Nanobody recognition of a HEAT-repeat protein

The target is a lyase containing HEAT-repeat protein from Enterobacteriaceae: MIKSTNVRRATAFAISVINDKATIPLLINLLKDPNGDVRNWAAFAININKYDNSDIRDCFVEMLQDKNEEVRIEAIIGLSYRKDKRVLSVLCDELKKNTVYDDIIEAAGELGDKTLLPVLDTMLYKFDDNEIITSAIDKLKRS

The starting binder is a nanobody, numbered sequentially rather than by an antibody scheme: DVQLQASGGGSVQAGGSLRLSCVASQNILDRYVMGWYRQVPGSQRERVALIYKGETGYAGSVEGRFTISRDNAKNSIYLQMNNLKPEDSAVYYCRAWYLSDYWGQGTQVTVSS

In silico complex, binder last:
Amino acid sequence: MIKSTNVRRATAFAISVINDKATIPLLINLLKDPNGDVRNWAAFAININKYDNSDIRDCFVEMLQDKNEEVRIEAIIGLSYRKDKRVLSVLCDELKKNTVYDDIIEAAGELGDKTLLPVLDTMLYKFDDNEIITSAIDKLKRS
Amino acid sequence: DVQLQASGGGSVQAGGSLRLSCVASQNILDRYVMGWYRQVPGSQRERVALIYKGETGYAGSVEGRFTISRDNAKNSIYLQMNNLKPEDSAVYYCRAWYLSDYWGQGTQVTVSS
Repeated sequence: MIKSTNVRRATAFAISVINDKATIPLLINLLKDPNGDVRNWAAFAININKYDNSDIRDCFVEMLQDKNEEVRIEAIIGLSYRKDKRVLSVLCDELKKNTVYDDIIEAAGELGDKTLLPVLDTMLYKFDDNEIITSAIDKLKRS
Repeated sequence: DVQLQASGGGSVQAGGSLRLSCVASQNILDRYVMGWYRQVPGSQRERVALIYKGETGYAGSVEGRFTISRDNAKNSIYLQMNNLKPEDSAVYYCRAWYLSDYWGQGTQVTVSS
């Protein structure tokens, strides 16, 4: 493992351009890096290349409690894309906050759990840019 | 739904330059990975460049010659292509992906020797 934080961060992003499952063991190790930016970029690489196995999902569940906010958001996104319902309670709590990132709203639609509809309906009254919220609601209502 | 509109392709002699543009119908550039892909008929699309949260990445065959950039005010990304070679001839597609996956219509780049 390269010792420099800046080099490790750049390595994680460079790996994201390469779509090669052989990188998964390295990426899982980087998910446990002491630096939050390194963990965040490793999760990003896993998510944009759509890698998926039980070890990845279990790591993301642990990362829901990460001290770094960007890492927590990436884990929420990753579990929601994979339809892993273990994210549901954290996702619901995030949607109830006074400030909600657009990524969290989009993740709600991707998770596909209709129990999120009441909180999303409430958000329609509170926020000026409703398009993201409406899109999430529509995804939950389809099929 | 998000729509992506790619433009700026054309014909140019080897060594020339072109600038591609891709306009998104909604403000998504900060939430999505944005990128350019290219495809020669009969082959799979290949990743050329991507941009996300201030970081850029390039395929080895274009690094140093192509530059991806974005303008959030115009909901646009760009691909500046310098020192073009005949092997860069392809249909170029912009992509916005992360949770959802959106593709633009292609724009043809033709580089003659």

The site is largely helical. The target's Phe13, Val17, Trp41, Phe44 and Ile48 form a hydrophobic surface, met by the binder's Val33, Leu50, Tyr52 and Tyr98. Its acidic Glu74, Asp102 and Glu106 face the binder's CDR1 and CDR3 loops. All structures and binding effects described here are computed, not measured. Each design is made from, and compared with, the best so far, called the reference.

1. G57V, in CDR2, leaves predicted binding about the same. The glycine grazes the target's Phe13 and Val17, whereas valine supplies a side chain that rests against Phe13. The binder shifts, however, and loses hydrogen bonds to the target's Ser16 and Glu106, which may offset the added packing. Glycine stays.

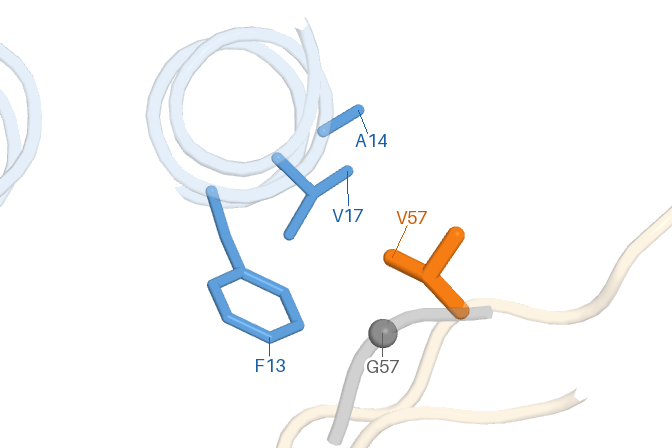
G57V beside target Phe13, Ala14 and Val17, with the old residue gray, the new one orange and the target blue. In every panel, a dashed line is a polar contact in that particular model; a bond that most other predictions lack is treated as absent in the text.

2. With L50I, also in CDR2, the nanobody is predicted to bind about as tightly as the reference. Both isomers lie against the target's Phe13 and Val17, suggesting that this patch accepts either aliphatic shape. Binder Tyr32 loses its hydrogen bond to target Glu106, and the substitution is not kept.

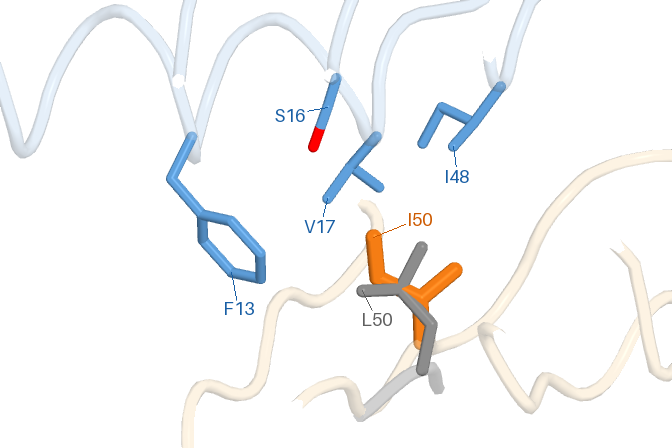
L50I with target Phe13, Ser16, Val17 and Ile48.

3. Y58S makes no appreciable difference to predicted binding and is set aside. Tyrosine and serine alike only brush the target's Val17, so the ring at this CDR2 position probably contributes little.

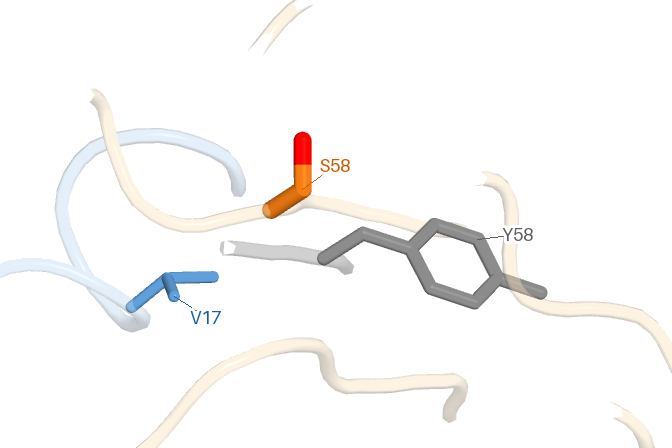
Y58S next to target Val17.

4. R31H/Y32S/Y98F is predicted to weaken binding. In the reference, CDR1's Arg31 forms salt bridges with target Asp102 and Glu106, while binder Tyr32 and Tyr98 hydrogen-bond to target Glu106 and Glu74, respectively. Removing a positive charge and both phenolic hydroxyls may leave these acids without partners. The design cannot be placed reliably on the target, and no single substitution can be blamed.

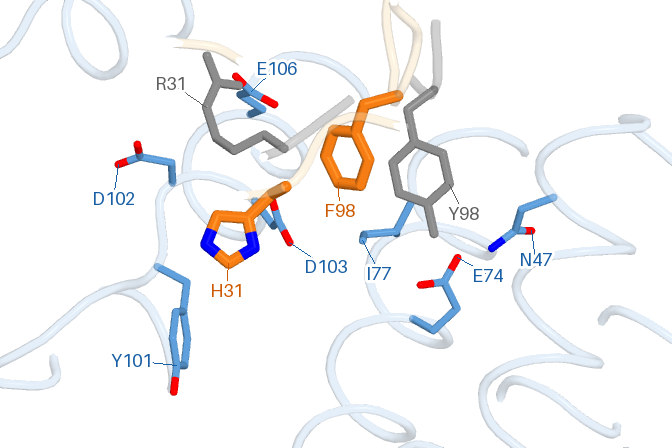
Y98F and R31H amid target residues including Glu74, Asp102 and Glu106.

5. The L99I design, altered in CDR3, is predicted to bind more tightly and becomes the reference. Isoleucine keeps leucine's contacts with the target's Ile77 and Glu106, gives up Tyr81, Ala107 and Glu110, and adds Asp103. Branching nearer the backbone may suit the loop, but the contacts alone do not explain the gain.

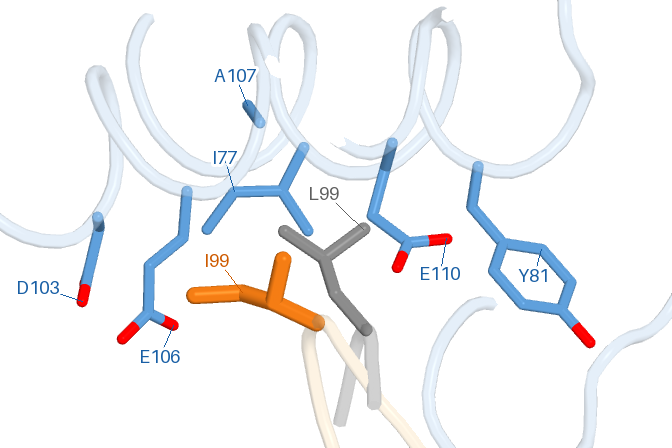
L99I with target Ile77, Tyr81, Asp103, Glu106, Ala107 and Glu110.

6. Y98K, in CDR3, is predicted to strengthen binding greatly and is carried forward. Where tyrosine hydrogen-bonds to the target's Glu74, lysine forms a salt bridge, while lying against target Phe44 and Ile48. A hydrocarbon stem ending in a positive charge seems well matched to this boundary between hydrophobic and acidic surfaces. Binder Arg31 also gains a salt bridge to target Asp103.

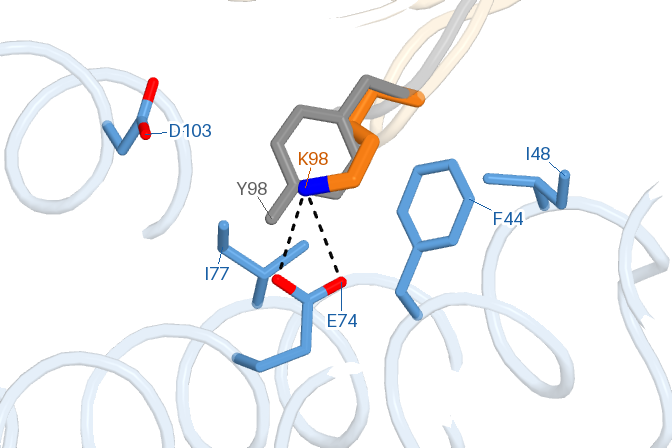
Y98K among target Phe44, Ile48, Glu74, Ile77 and Asp103.

7. L50Y makes the nanobody far less likely to bind, by the model. Tyrosine retains the target's Val17, reaches Ile48 and hydrogen-bonds to Ser16, but abandons leucine's contact with Phe13. Since isoleucine is tolerated here, the position appears to prefer a compact aliphatic group to a long, polar-tipped ring. Leucine stays.

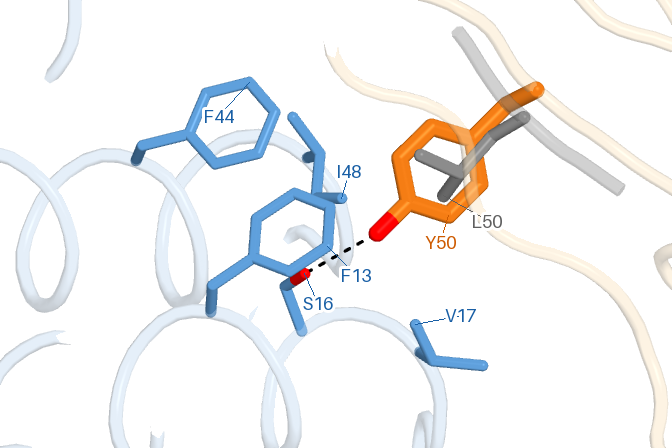
L50Y with target Phe13, Ser16, Val17, Phe44 and Ile48.

8. The Y52F/K98I/D101Y design is predicted to bind much more weakly and is dropped. In the reference, binder Tyr52 meets target Trp41 and Phe44, binder Lys98 pairs with target Glu74, and binder Asp101 scarcely reaches target Lys50. Isoleucine cannot form the salt bridge, a plausible cause, although the substitutions come together and yield no dependable model of the complex.

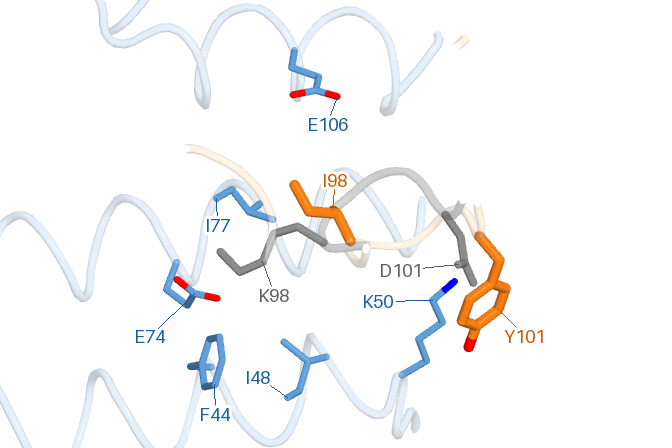
K98I and D101Y laid onto the reference pose, near target Phe44, Lys50 and Glu74.

9. R31E/W97V/I99H is predicted to strengthen binding, and all three substitutions enter the reference. The binder settles into a different position. Its residue 31 gives up salt bridges to target Asp103 and Glu106 and keeps no lasting contact, while its Tyr32 also leaves that glutamate. In CDR3, Val97 meets target Phe44, replacing tryptophan's packing and hydrogen bond with target Ile48. Binder His99 leaves isoleucine's place near target Ile77, hydrogen-bonds to the target's Glu70, rests on Tyr101 and pairs backbone to backbone with Asp102 and Asp103. This pairing with a target loop, along with new contacts from binder Val33 to target Phe13 and Trp41, may outweigh the losses, but the credit belongs to the set.

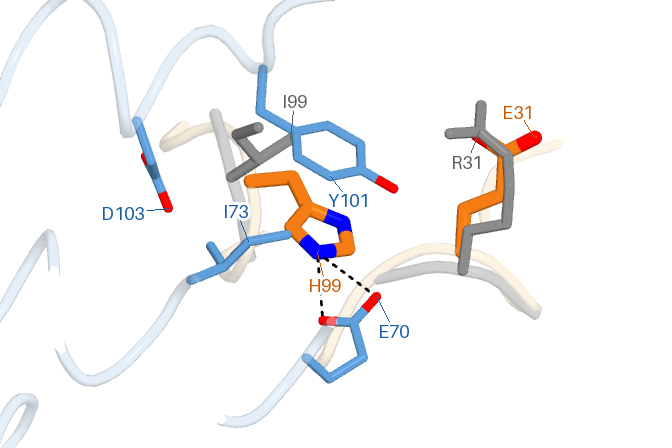
I99H and R31E, with the old binder laid onto the new pose, beside target Glu70, Ile73, Tyr101 and Asp103.

10. Predicted binding is essentially unchanged by T56E, which is not retained. Either side chain at this CDR2 position only skims the target's Phe13 and Ala14, and the added charge finds no evident partner.

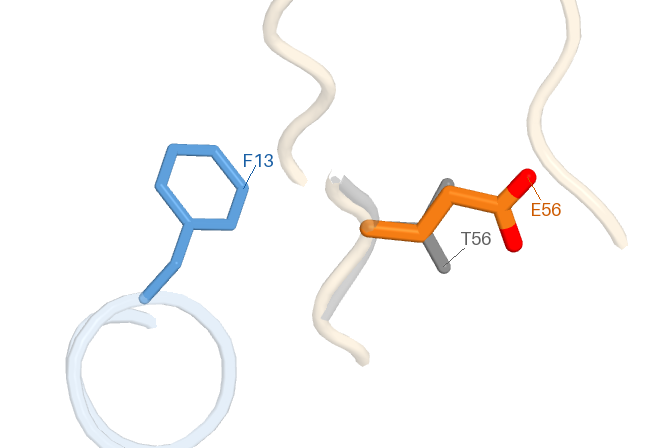
T56E near target Phe13.

11. The Y58F design is about as likely to bind as the reference, by the model. With or without its hydroxyl, the ring remains at the fringe of target Val17 and Ile18. As with serine earlier, this suggests a permissive edge position, and tyrosine stays.

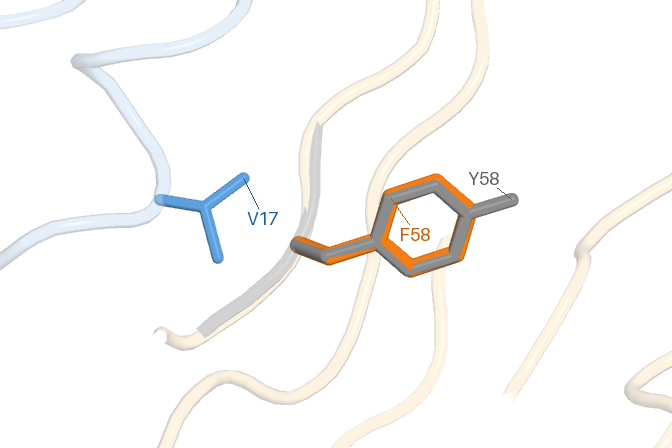
Y58F beside target Val17.

12. Y52A, in CDR2, has little effect on predicted binding and is not adopted. Alanine still touches the target's Phe13 and Trp41, as tyrosine does. In this orientation, the useful packing may come mostly from atoms close to the backbone.

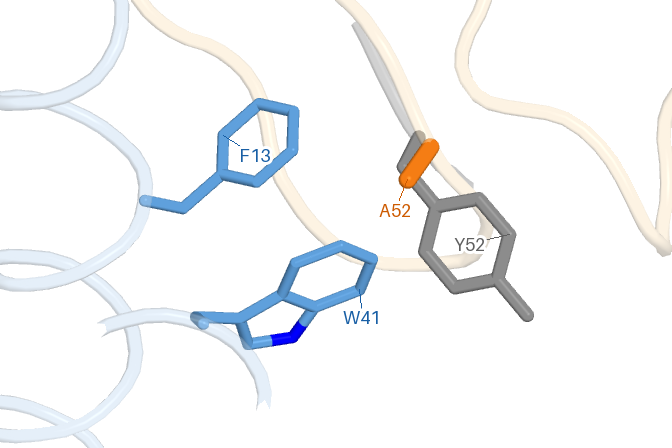
Y52A with target Phe13 and Trp41.

13. Y58L/H99F/S100L is predicted to weaken binding sharply. Binder residue 58 remains peripheral, but Phe99 trades histidine's hydrogen bonds for packing against the target's Ile73, Glu74, Ile77 and Asp103. Binder Leu100 meets target Glu106, losing serine's hydrogen bond to target Asp102. Nonpolar contact seems a poor replacement for this polar network, though the individual effects are not separated.

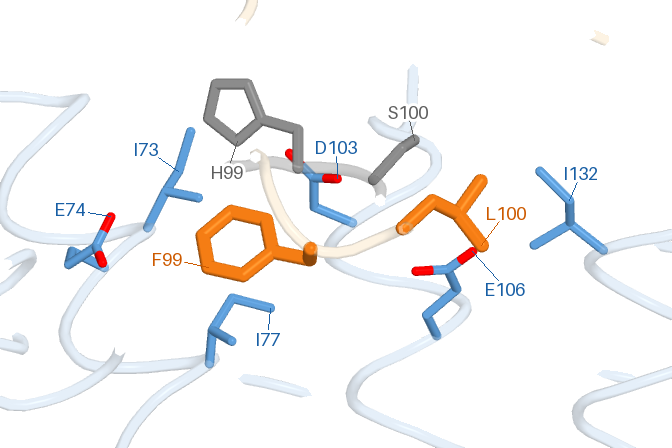
H99F and S100L, with the old binder laid onto the new pose, near target Ile73, Glu74, Ile77, Asp103 and Glu106.

14. With R95I, at the base of CDR3, the nanobody is predicted to bind more weakly. Arginine makes only glancing contact with target Ile48, and isoleucine has no steady partner. The cost may be indirect, through the seating of the loop: binder Arg47 and Lys98 lose hydrogen bonds to target Ile48 and Asn40, respectively. Arginine stays.

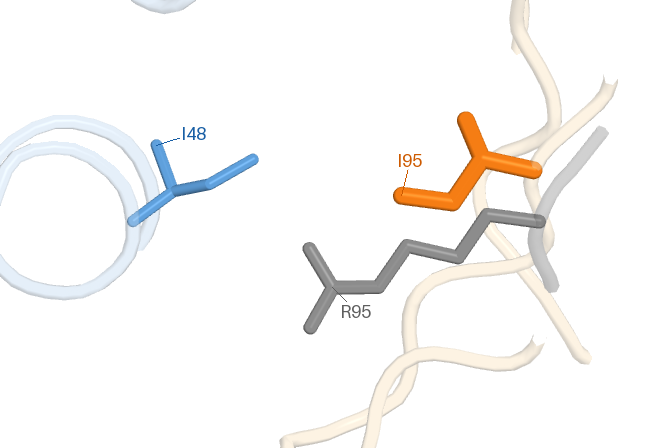
R95I near target Ile48.

15. S100D/D101G/Y102H leaves the nanobody much less likely to bind, by the model. Binder Asp100 loses serine's hydrogen bond to target Asp102 and brings a negative charge close to target Glu106. Binder residues 101 and 102 lose only marginal contacts. Repulsion is a reasonable explanation, though glycine could also loosen CDR3, and the reference stands.

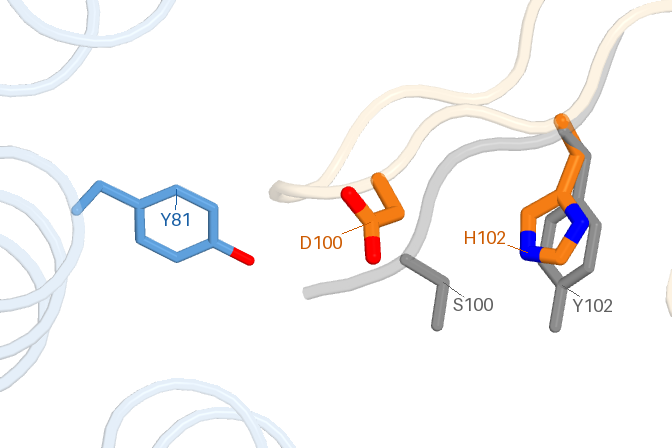
S100D and Y102H, with the old binder laid onto the new pose, shown with target Tyr81.

16. S100N is predicted to weaken binding. Asparagine preserves serine's hydrogen bond to target Asp102 but not its packing there, and binder His99 loses its backbone pairing with the same residue. The larger amide may disturb the close approach of the two loops, so the smaller serine appears to fit better.

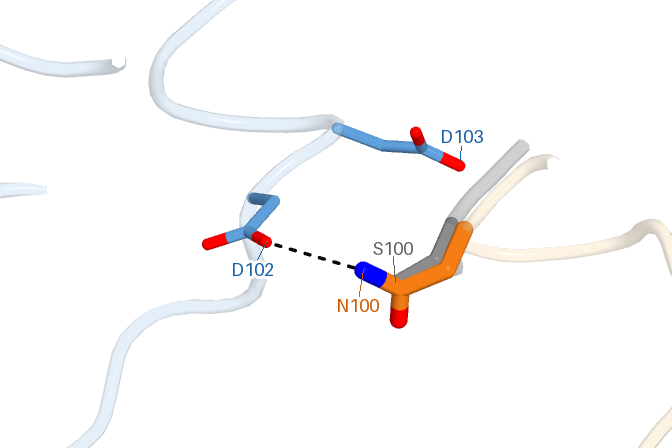
S100N beside target Asp102 and Asp103.

17. The V33H/K98L/Y102F design is predicted to bind far more weakly. In the reference, binder Val33 nestles among target Phe13, Trp41 and Phe44, while binder Lys98 bridges target Glu70 and Glu74 and hydrogen-bonds to Asn40. Binder Tyr102 is marginal. Adding polarity at the aromatic patch and removing charge beside the acids could both be costly, but no trustworthy arrangement emerges to distinguish them.

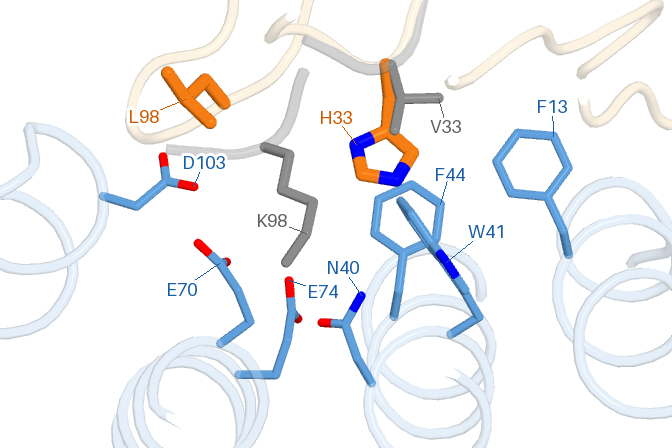
K98L and V33H laid onto the reference pose, among target Phe13, Trp41, Phe44, Glu70 and Glu74.

The best overall is design 9, which differs from the start by R31E/W97V/Y98K/L99H and is predicted to bind much more tightly, through a confidently modelled interface. Its sequence is: DVQLQASGGGSVQAGGSLRLSCVASQNILDEYVMGWYRQVPGSQRERVALIYKGETGYAGSVEGRFTISRDNAKNSIYLQMNNLKPEDSAVYYCRAVKHSDYWGQGTQVTVSS

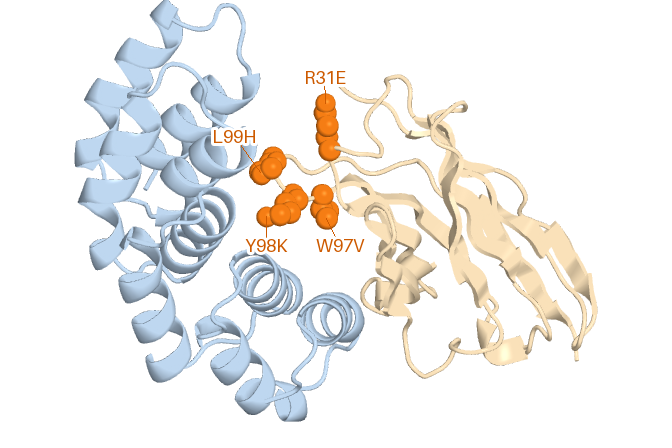
The whole final complex, with the target pale blue, the binder pale orange and side chains that differ from the start as orange spheres.

Against this target, the predictions favor hydrophobic cover for Phe13, Val17, Trp41 and Phe44, supplied by the binder's Val33, Val97, a compact aliphatic residue at 50, and tyrosine or alanine at 52. At the margins, binder Glu55 pairs with target Arg9, and framework Arg47 hydrogen-bonds to target Ser16, Ile48 and Asn49.

On the acidic side, they favor lysine at binder position 98, the largest predicted gain from a single substitution, reaching target Glu70 and Glu74. The binder's His99 and small, polar Ser100 then hydrogen-bond to the target around Asp102, and Arg95 is worth keeping despite its slight contact. Binder positions 56 and 58 tolerate the single substitutions tried. The predictions disfavor tyrosine at 50 and asparagine at 100 and, on the less certain evidence of combined substitutions, nonpolar residues at 98, histidine at 33, phenylalanine at 99, and leucine or aspartate at 100.